# Exploring side-chain swaps in a minibinder

The target is a DUF5666 domain-containing protein from Betaproteobacteria.

Target sequence: MLRYSLQNHIAIVVAAAFTATATNTAHSAPSFQVKVENKCASPVPFVIQKKGSSLNTSLPPRTSATHSLEAGDRISVGRALVHTVSSASTKQPVIVCKK

Starting binder sequence: SDERRALELFLRFLELPASERPAVVPELERLAERTDSDLVTRAYAVALMEVNPNFPPGFTFEDGESPEDVLRALRAELERARAAQ

Here is the predicted structure of the unmutated complex.
């Protein structure tokens, strides 16, 4: 009677649910959770340029949002490049408007 | 005060049908441009979100508050302001 082995299998399935989440993040193109922040009292339109596409978006006044981005993706406000995404981009928010 | 004005405009905004709500937004914008009040800025931001479907979902305010939390707080502040008068 391998109750210990069955419990380990069930625990592995639950841990595999959490581990499967982790292993599912082992895809070929890593993504970073990049926080983008608008510190202005007005809305700010901005562009996220990705490989082969672009996203035109905006932030309401005094808000932030998190985007899943890849290294080399670019964030621009108007025609000004504000940020090029890297693994370091997760360390602090990308500010698209101040004051 | 600009905060009381913003609360009054925001109440009017909530009472209007959706098609008429955009007309209130410019006044909230003018208040937000001339003051550093967090309440005025939040009222303006919520009003913008309600009239502009192009804002992506999932944004938060500086304290981690959702738009729904801010709307609830604005309604509560309006109730307090009306009760004080």
């Amino acid at each position: 009677m391998l109750r210990y082995s069955l419990q380990n299998h069930i625990a592995i399935v639950v841990a595999a649910a959490f581990t499967a989440t982790a292993t599912n993040t082992a895809h070929s193109a890593p993504s970073f959770q990049v926080k983008v922040e608008n510190k202005c009292a007005s809305p700010v339109p901005f562009v996220i340029q990705k490989k082969g596409s672009s996203l035109n978006t905006s932030l309401p006044p005094r808000t932030s949002a998190t985007h899943s981005l890849e290294a080399g993706d670019r964030i621009s406000v108007g025609r000004a490049l504000v940020h090029t995404v890297s693994s370091a981009s997760t360390k602090q928010p990308v500010i698209v408007c101040k004051k | 005060s600009d905060e009381r004005r913003a609360l009054e405009l925001f109440l009017r905004f909530l009472e209007l049908p959706a098609s008429e709500r955009p007309a209130v937004v410019p006044e909230l914008e003018r208040l937000a441009e001339r003051t550093d009040s967090d309440l005025v800025t939040r009222a303006y931001a919520v009003a913008l979100m309600e009239v502009n479907p192009n804002f992506p979902p999932g944004f938060t305010f500086e304290d981690g508050e959702s738009p729904e939390d801010v709307l609830r707080a604005l309604r509560a502040e309006l109730e307090r302001a009306r009760a004080a008068q």

Every structure and binding effect described here is computed, not measured.

## Phe55→Thr + Thr60→Pro

Does this pair of binder swaps raise, lower or preserve binding? It lowers predicted binding, so the starting design remains the parent sequence.

Binder loop residue Phe55 rests against target Pro43, Ser58, Leu59 and Pro60, while binder Thr60 shares a backbone hydrogen bond with target Ser64. The mutant cannot be placed reliably. Threonine covers less surface than phenylalanine, and proline lacks a backbone NH, so either swap could be responsible.

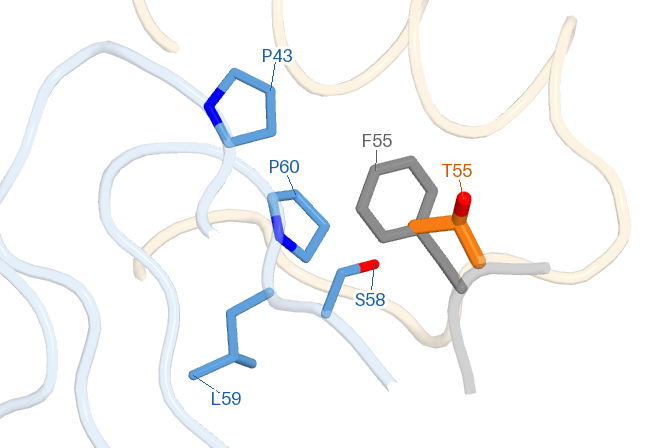
Phe55→Thr is overlaid on the parent pose by target Pro43, Ser58, Leu59 and Pro60, with the old side chain gray, the new orange and the target blue. Dashes in these pictures mark polar contacts in a single prediction; the discussion ignores those that don't recur across predictions.

## Glu62→Ile

What effect should we expect from this loop swap? It is expected to enhance binding, and the mutant becomes the parent sequence.

Binder Glu62 forms a salt bridge with target Arg62 but lies near the negatively charged target Glu37. Isoleucine nestles against target Glu37, Lys39, Arg62 and Thr63, with a backbone hydrogen bond to Arg62. Less repulsion and better packing probably outweigh the lost salt bridge, since even charged side chains offer nonpolar stems. Elsewhere, binder Phe61 gains contact with target Arg62, and binder Phe55 loses target Pro43.

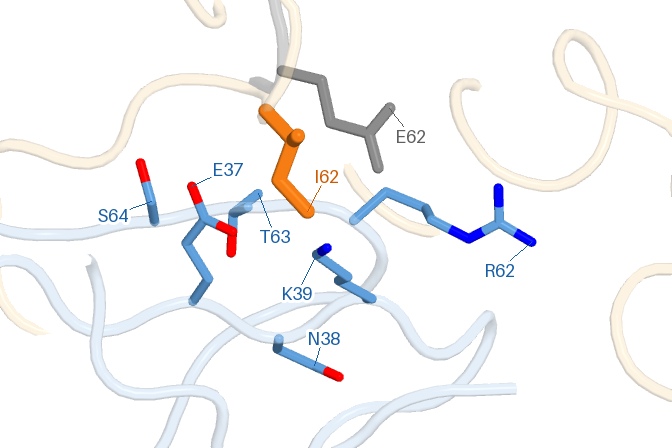
Glu62→Ile is shown with target Glu37, Lys39, Arg62 and Thr63.

## Ala45→Val + Phe61→His + Ile62→Leu

Would you expect these swaps to destabilise the complex? Yes, it is predicted to be much less stable.

In the parent sequence, Ala45 in helix 3 meets target Pro61, while Phe61 and Ile62 both cover target Arg62 and Thr63. No dependable arrangement emerges for the mutant. Valine may crowd the proline, histidine adds polarity and leucine branches differently, but their effects cannot be separated.

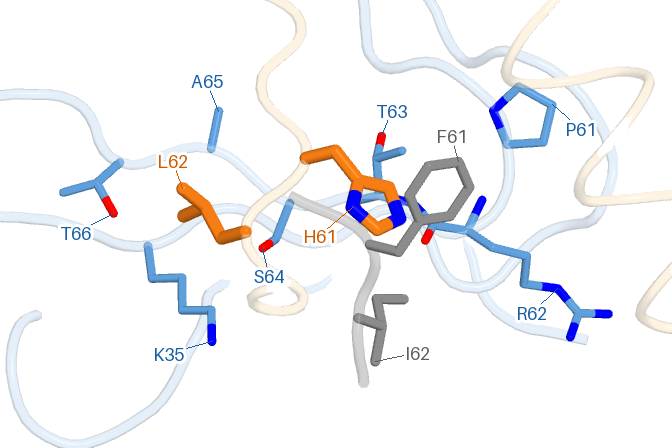
Ile62→Leu + Phe61→His is overlaid on the parent pose near target Arg62, Thr63 and Ser64.

## Phe55→His + Phe59→Ser + Ile62→Asn

Does this mutant bind more poorly than the parent sequence? Yes, far more poorly, according to the prediction.

The two binder phenylalanines flank target Leu59 and Pro60, and binder Ile62 lies across neighbouring target strands. With all three made polar, the binder's position becomes uncertain, suggesting that this loop depends on nonpolar contact.

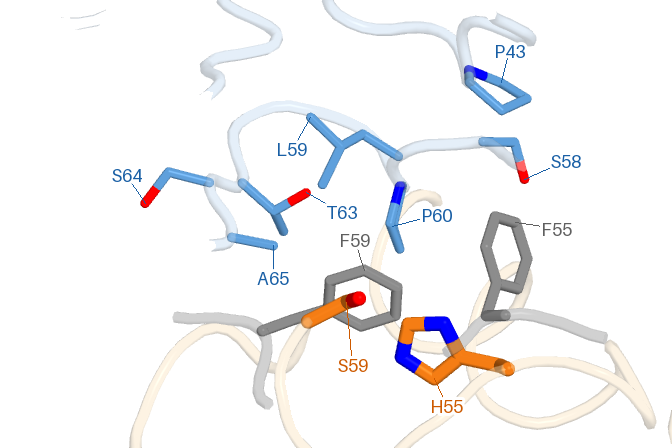
Phe59→Ser + Phe55→His is overlaid on the parent pose near target Leu59, Pro60 and Ala65.

## Thr60→Trp + Ile62→Asp

Does this pair weaken or strengthen binding? It greatly weakens predicted binding.

Binder Thr60 and Ile62 make backbone hydrogen bonds to target Ser64 and Arg62, respectively. The mutant's contacts are unresolved, but aspartate plausibly restores repulsion with target Glu37 while sacrificing packing. The bulky tryptophan may also contribute.

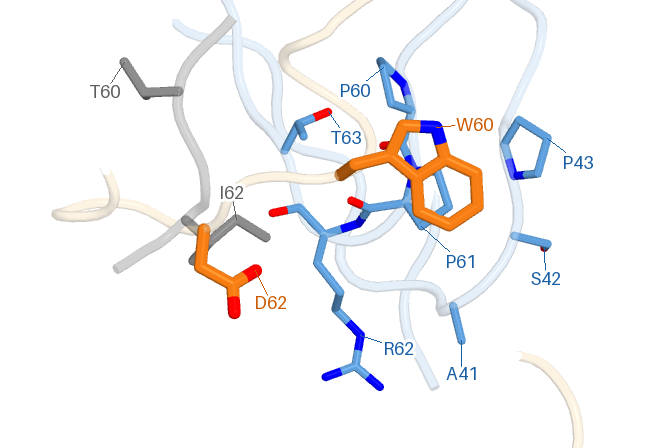
Ile62→Asp + Thr60→Trp is overlaid on the parent pose with target Pro61, Arg62 and Thr63.

## Asn52→Glu + Thr60→Lys

Does this mutant bind less or more avidly than the parent sequence? Much less avidly, as modelled.

Binder loop residue Asn52 has no consistent target contact, and binder Thr60 holds target Ser64 through its backbone, as lysine could too. These contacts do not explain why the mutant lacks a convincing fit.

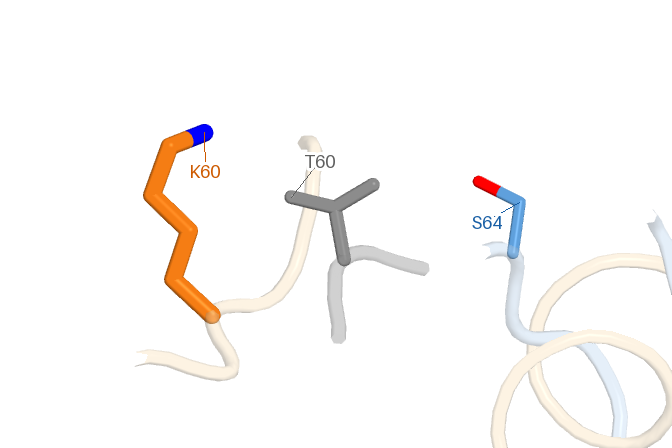
Thr60→Lys is overlaid on the parent pose beside target Ser64.

## Gly58→Val

Is binding raised, lowered or preserved by this swap? It is predicted to be lowered, so glycine stays.

Binder Gly58 only grazes target Ser64 and Ala65, yet the mutant cannot be positioned with confidence. Glycine may allow a bend in the loop that branched valine resists.

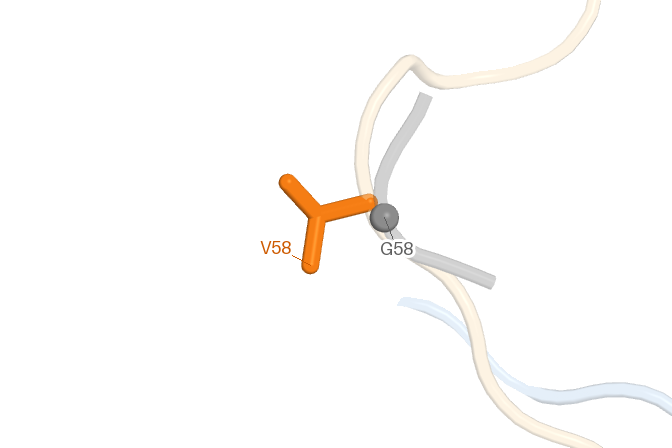
Gly58→Val is shown with no target residue near enough to draw.

## Thr41→Val + Phe59→Pro + Asp69→Glu

What is the expected effect of these three swaps? They are expected to enhance binding, and all enter the parent sequence.

In binder helix 3, Val41 keeps threonine's contacts with target Ala41 and Arg62. Binder Pro59 touches target Pro60, where phenylalanine also reaches Leu59 and Ala65, and binder Phe55 regains target Pro43. Position 69 in binder helix 4 has no lasting contact either way. A less polar helix face or a stiffer loop might help, though no swap is tested alone.

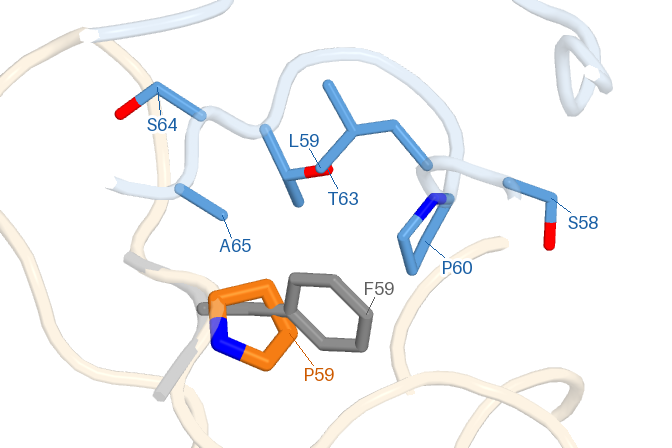
Phe59→Pro is shown with target Leu59, Pro60 and Ala65.

## Ala32→Leu

Would this swap destabilise the complex? No, computed stability stays about the same, and the parent sequence is kept.

Both side chains, in binder helix 2, merely brush target Ala41, so the extra bulk apparently finds little to hold.

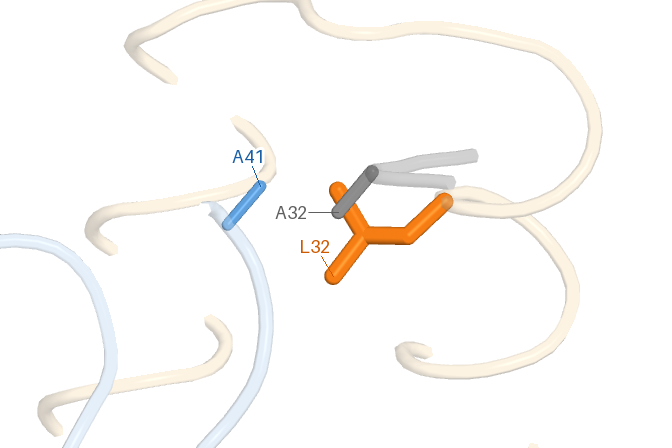
Ala32→Leu is shown beside target Ala41.

## Ala32→Thr + Phe61→Met + Ile62→Met

Is this mutant a poorer binder than the parent sequence? Yes, it is predicted to be far poorer.

The binder shifts on the target. Its Met62 retains isoleucine's contacts and its Thr32 still skims target Ala41, but its Met61 scarcely reaches target Arg62 and Thr63. Losing the broad aromatic ring is a plausible cause, although the other swaps may share the blame.

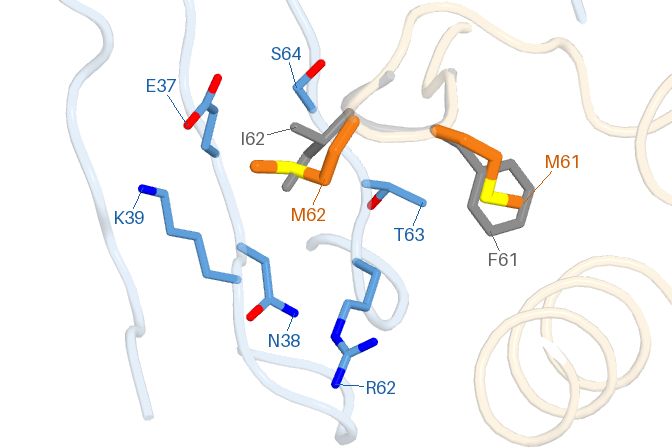
Ile62→Met + Phe61→Met is shown near target Glu37, Arg62 and Thr63, with the old binder overlaid on the new pose.

## Leu16→Ala + Glu50→Gln + Thr60→Lys

Do these swaps weaken or strengthen binding? They strengthen predicted binding, and all are carried forward.

Binder positions 16, in a loop, and 50, in helix 3, make no regular target contact before or after. Binder Lys60 preserves the backbone bond to target Ser64, so the contacts leave the gain unexplained. Lysine is evidently tolerated here, which suggests that its earlier setback reflects Asn52→Glu or the different parent sequence.

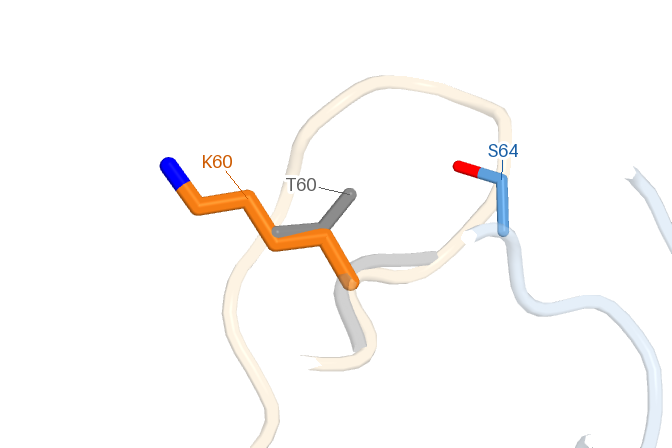
Thr60→Lys is shown beside target Ser64.

## Phe55→Leu + Lys60→Glu + Ile62→Glu

Will this mutant hold the target less or more avidly? Far less avidly, the prediction says, with no clear bound arrangement.

Binder position 55 loses the ring that spans target Pro43 and Ser58 to Pro60. Glutamate at binder position 62 probably revives repulsion with target Glu37, while another negative charge arrives opposite target Ser64.

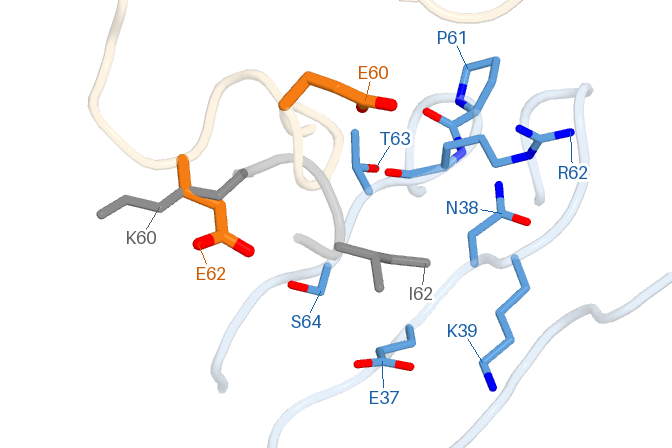
Ile62→Glu + Lys60→Glu is overlaid on the parent pose near target Glu37, Arg62 and Ser64.

## Tyr44→Trp + Leu48→His

Does this pair raise, lower or preserve binding? It lowers modelled binding sharply.

Tyr44 and Leu48, a turn apart in binder helix 3, both press against target Pro43 and Pro61. The mutant has no trustworthy placement. A larger ring and a more polar neighbour may fit these rigid, nonpolar prolines poorly.

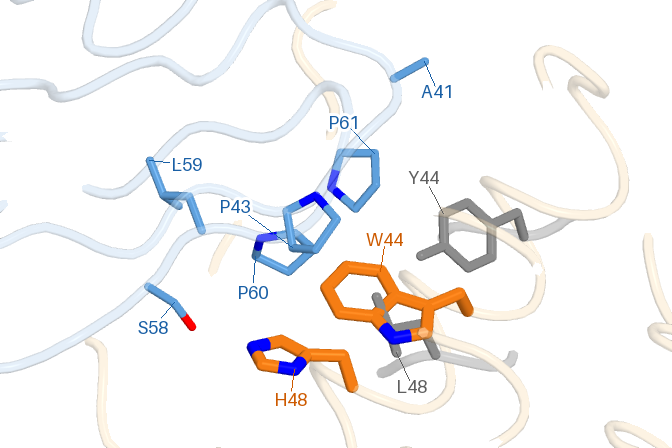
Tyr44→Trp + Leu48→His is shown with target Pro43, Pro60 and Pro61.

## Val41→Glu + Lys60→Asp + Phe61→Lys

What should these swaps do to binding? They are expected to diminish it greatly.

Binder Val41 and Phe61 both lean on target Arg62, and binder Lys60 pairs with the backbone of target Ser64. The new contacts are uncertain, but burying charges at two nonpolar positions is probably costly, and lysine at binder position 61 may repel the arginine.

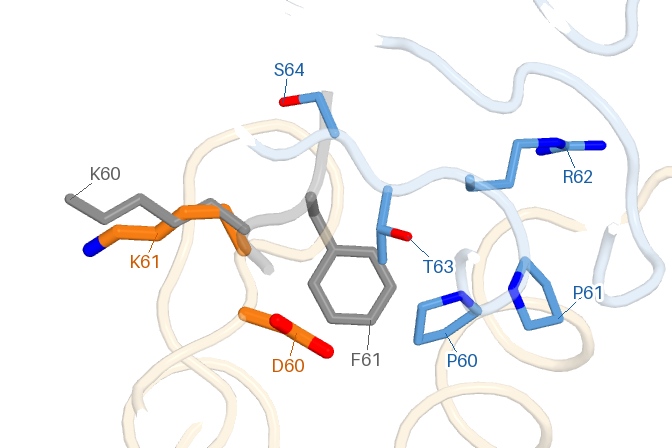
Phe61→Lys + Lys60→Asp is overlaid on the parent pose near target Arg62, Thr63 and Ser64.

## Tyr44→Val

Would you expect this swap to destabilise the complex? Yes, predicted stability falls steeply.

Valine loses tyrosine's hold on target Pro43 and Pro61, and the binder moves. Its Phe55 also leaves target Pro43, and its Pro59 leaves target Pro60. This single swap suggests that Tyr44 helps to seat both helix and loop.

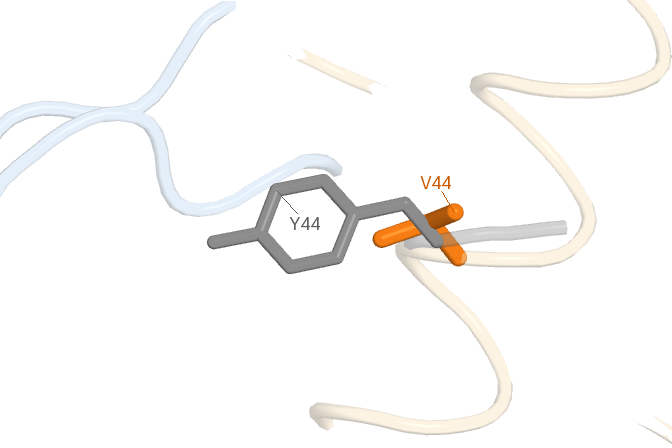
Tyr44→Val is shown with the old binder overlaid on the new pose and no target residue near enough to draw.

## Ala45→Ile + Leu48→Phe + Ile62→Val

Does this mutant bind more poorly than the parent sequence? Yes, computed binding is far weaker, and its placement is unclear.

Binder Ala45 and Leu48 already touch target Pro61, so larger residues may overcrowd it. Valine at binder position 62 also offers less surface to target Glu37 and Lys39. Nonpolar character alone seems insufficient.

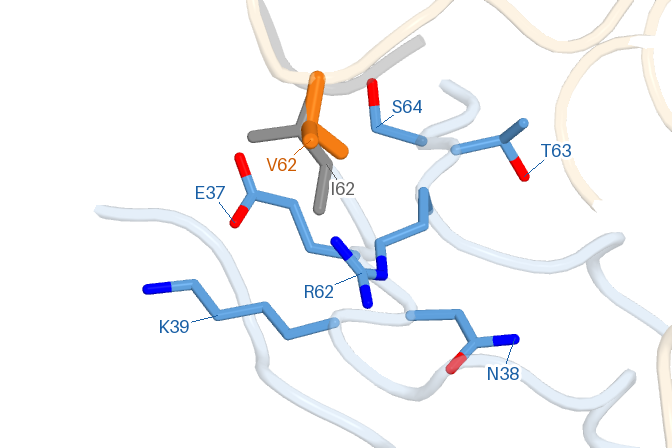
Ile62→Val is shown with target Glu37, Lys39, Arg62 and Thr63.

## Ala32→Ile + Pro59→Leu

Does this pair weaken or strengthen binding? It strengthens predicted binding, giving a new parent sequence.

Binder Ile32 settles against target Ala41, which alanine and leucine only brush. Binder Leu59 keeps contact with target Pro60 but lacks the one with target Leu59 that proline shows in this comparison. Binder Pro56 gains target Ala65, while binder Phe55 loses target Pro43. The benefit may come from the added helix contact, the adjusted loop or both.

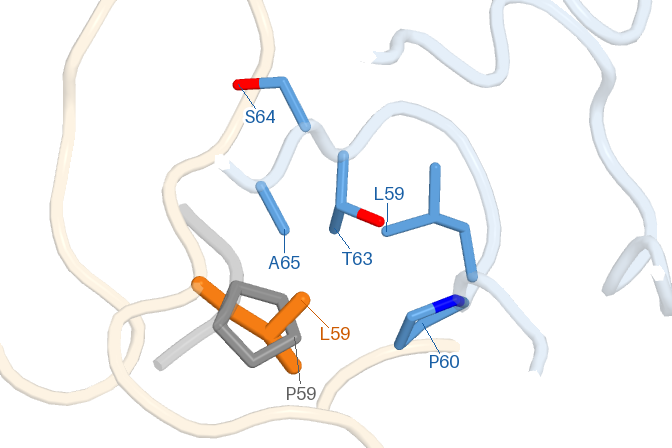
Binder Pro59→Leu is shown with target Leu59, Pro60 and Ala65.

## Tyr44→Phe + Gly58→His + Ile62→Ala

Does this mutant bind less or more avidly than the parent sequence? It is predicted to bind much less avidly and is set aside.

The binder loses a hydroxyl from the ring facing target Pro43 and Pro61, a flexible glycine near target Ser64, and most of the side chain meeting target Glu37 and Lys39. No reliable complex emerges, and any of these losses could matter.

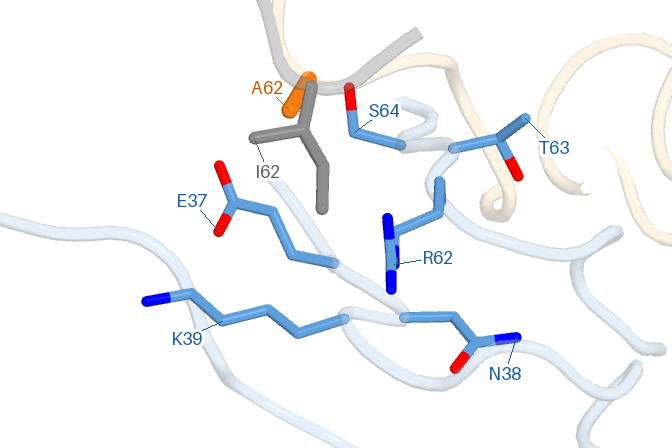
Ile62→Ala is overlaid on the parent pose near target Glu37, Lys39, Arg62 and Thr63.

## What this target wants from a binder

The best design carries Leu16→Ala + Ala32→Ile + Thr41→Val + Glu50→Gln + Phe59→Leu + Thr60→Lys + Glu62→Ile + Asp69→Glu. It is predicted to bind far better than the starting design, with a confidently modelled interface.

Final binder sequence: SDERRALELFLRFLEAPASERPAVVPELERLIERTDSDLVVRAYAVALMQVNPNFPPGLKFIDGESPEEVLRALRAELERARAAQ

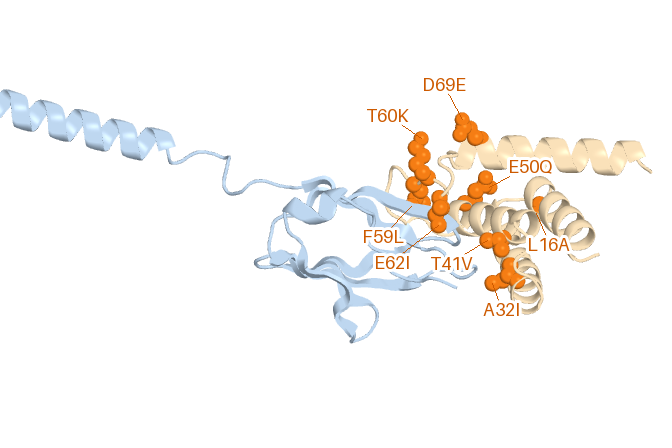
The final complex shows the target in pale blue and the binder in pale orange, with side chains that differ from the start as orange spheres.

The predictions favor a closely fitted, largely nonpolar helix face over target Pro43 and Pro61, built from the binder's aromatic Tyr44, small Ala45 and aliphatic Leu48. Nearby, binder Ile32 and Val41 cover target Ala41, and binder Met49 meets target Pro60.

In the binder loop, they favor aromatic Phe55 and Phe61, flexible Gly58, a nonpolar residue at 59 and isoleucine at 62. The backbones of binder residues 60 and 62 bond to target Ser64 and Arg62, with threonine or lysine serving at 60.

Single swaps support binder Tyr44, Gly58 and Ile62 most directly, while the other preferences are inferred from contacts and combined swaps. Overall, the predictions argue against placing negative charge beside target Glu37, making the packing residues polar, shrinking binder Tyr44 or crowding the target's prolines.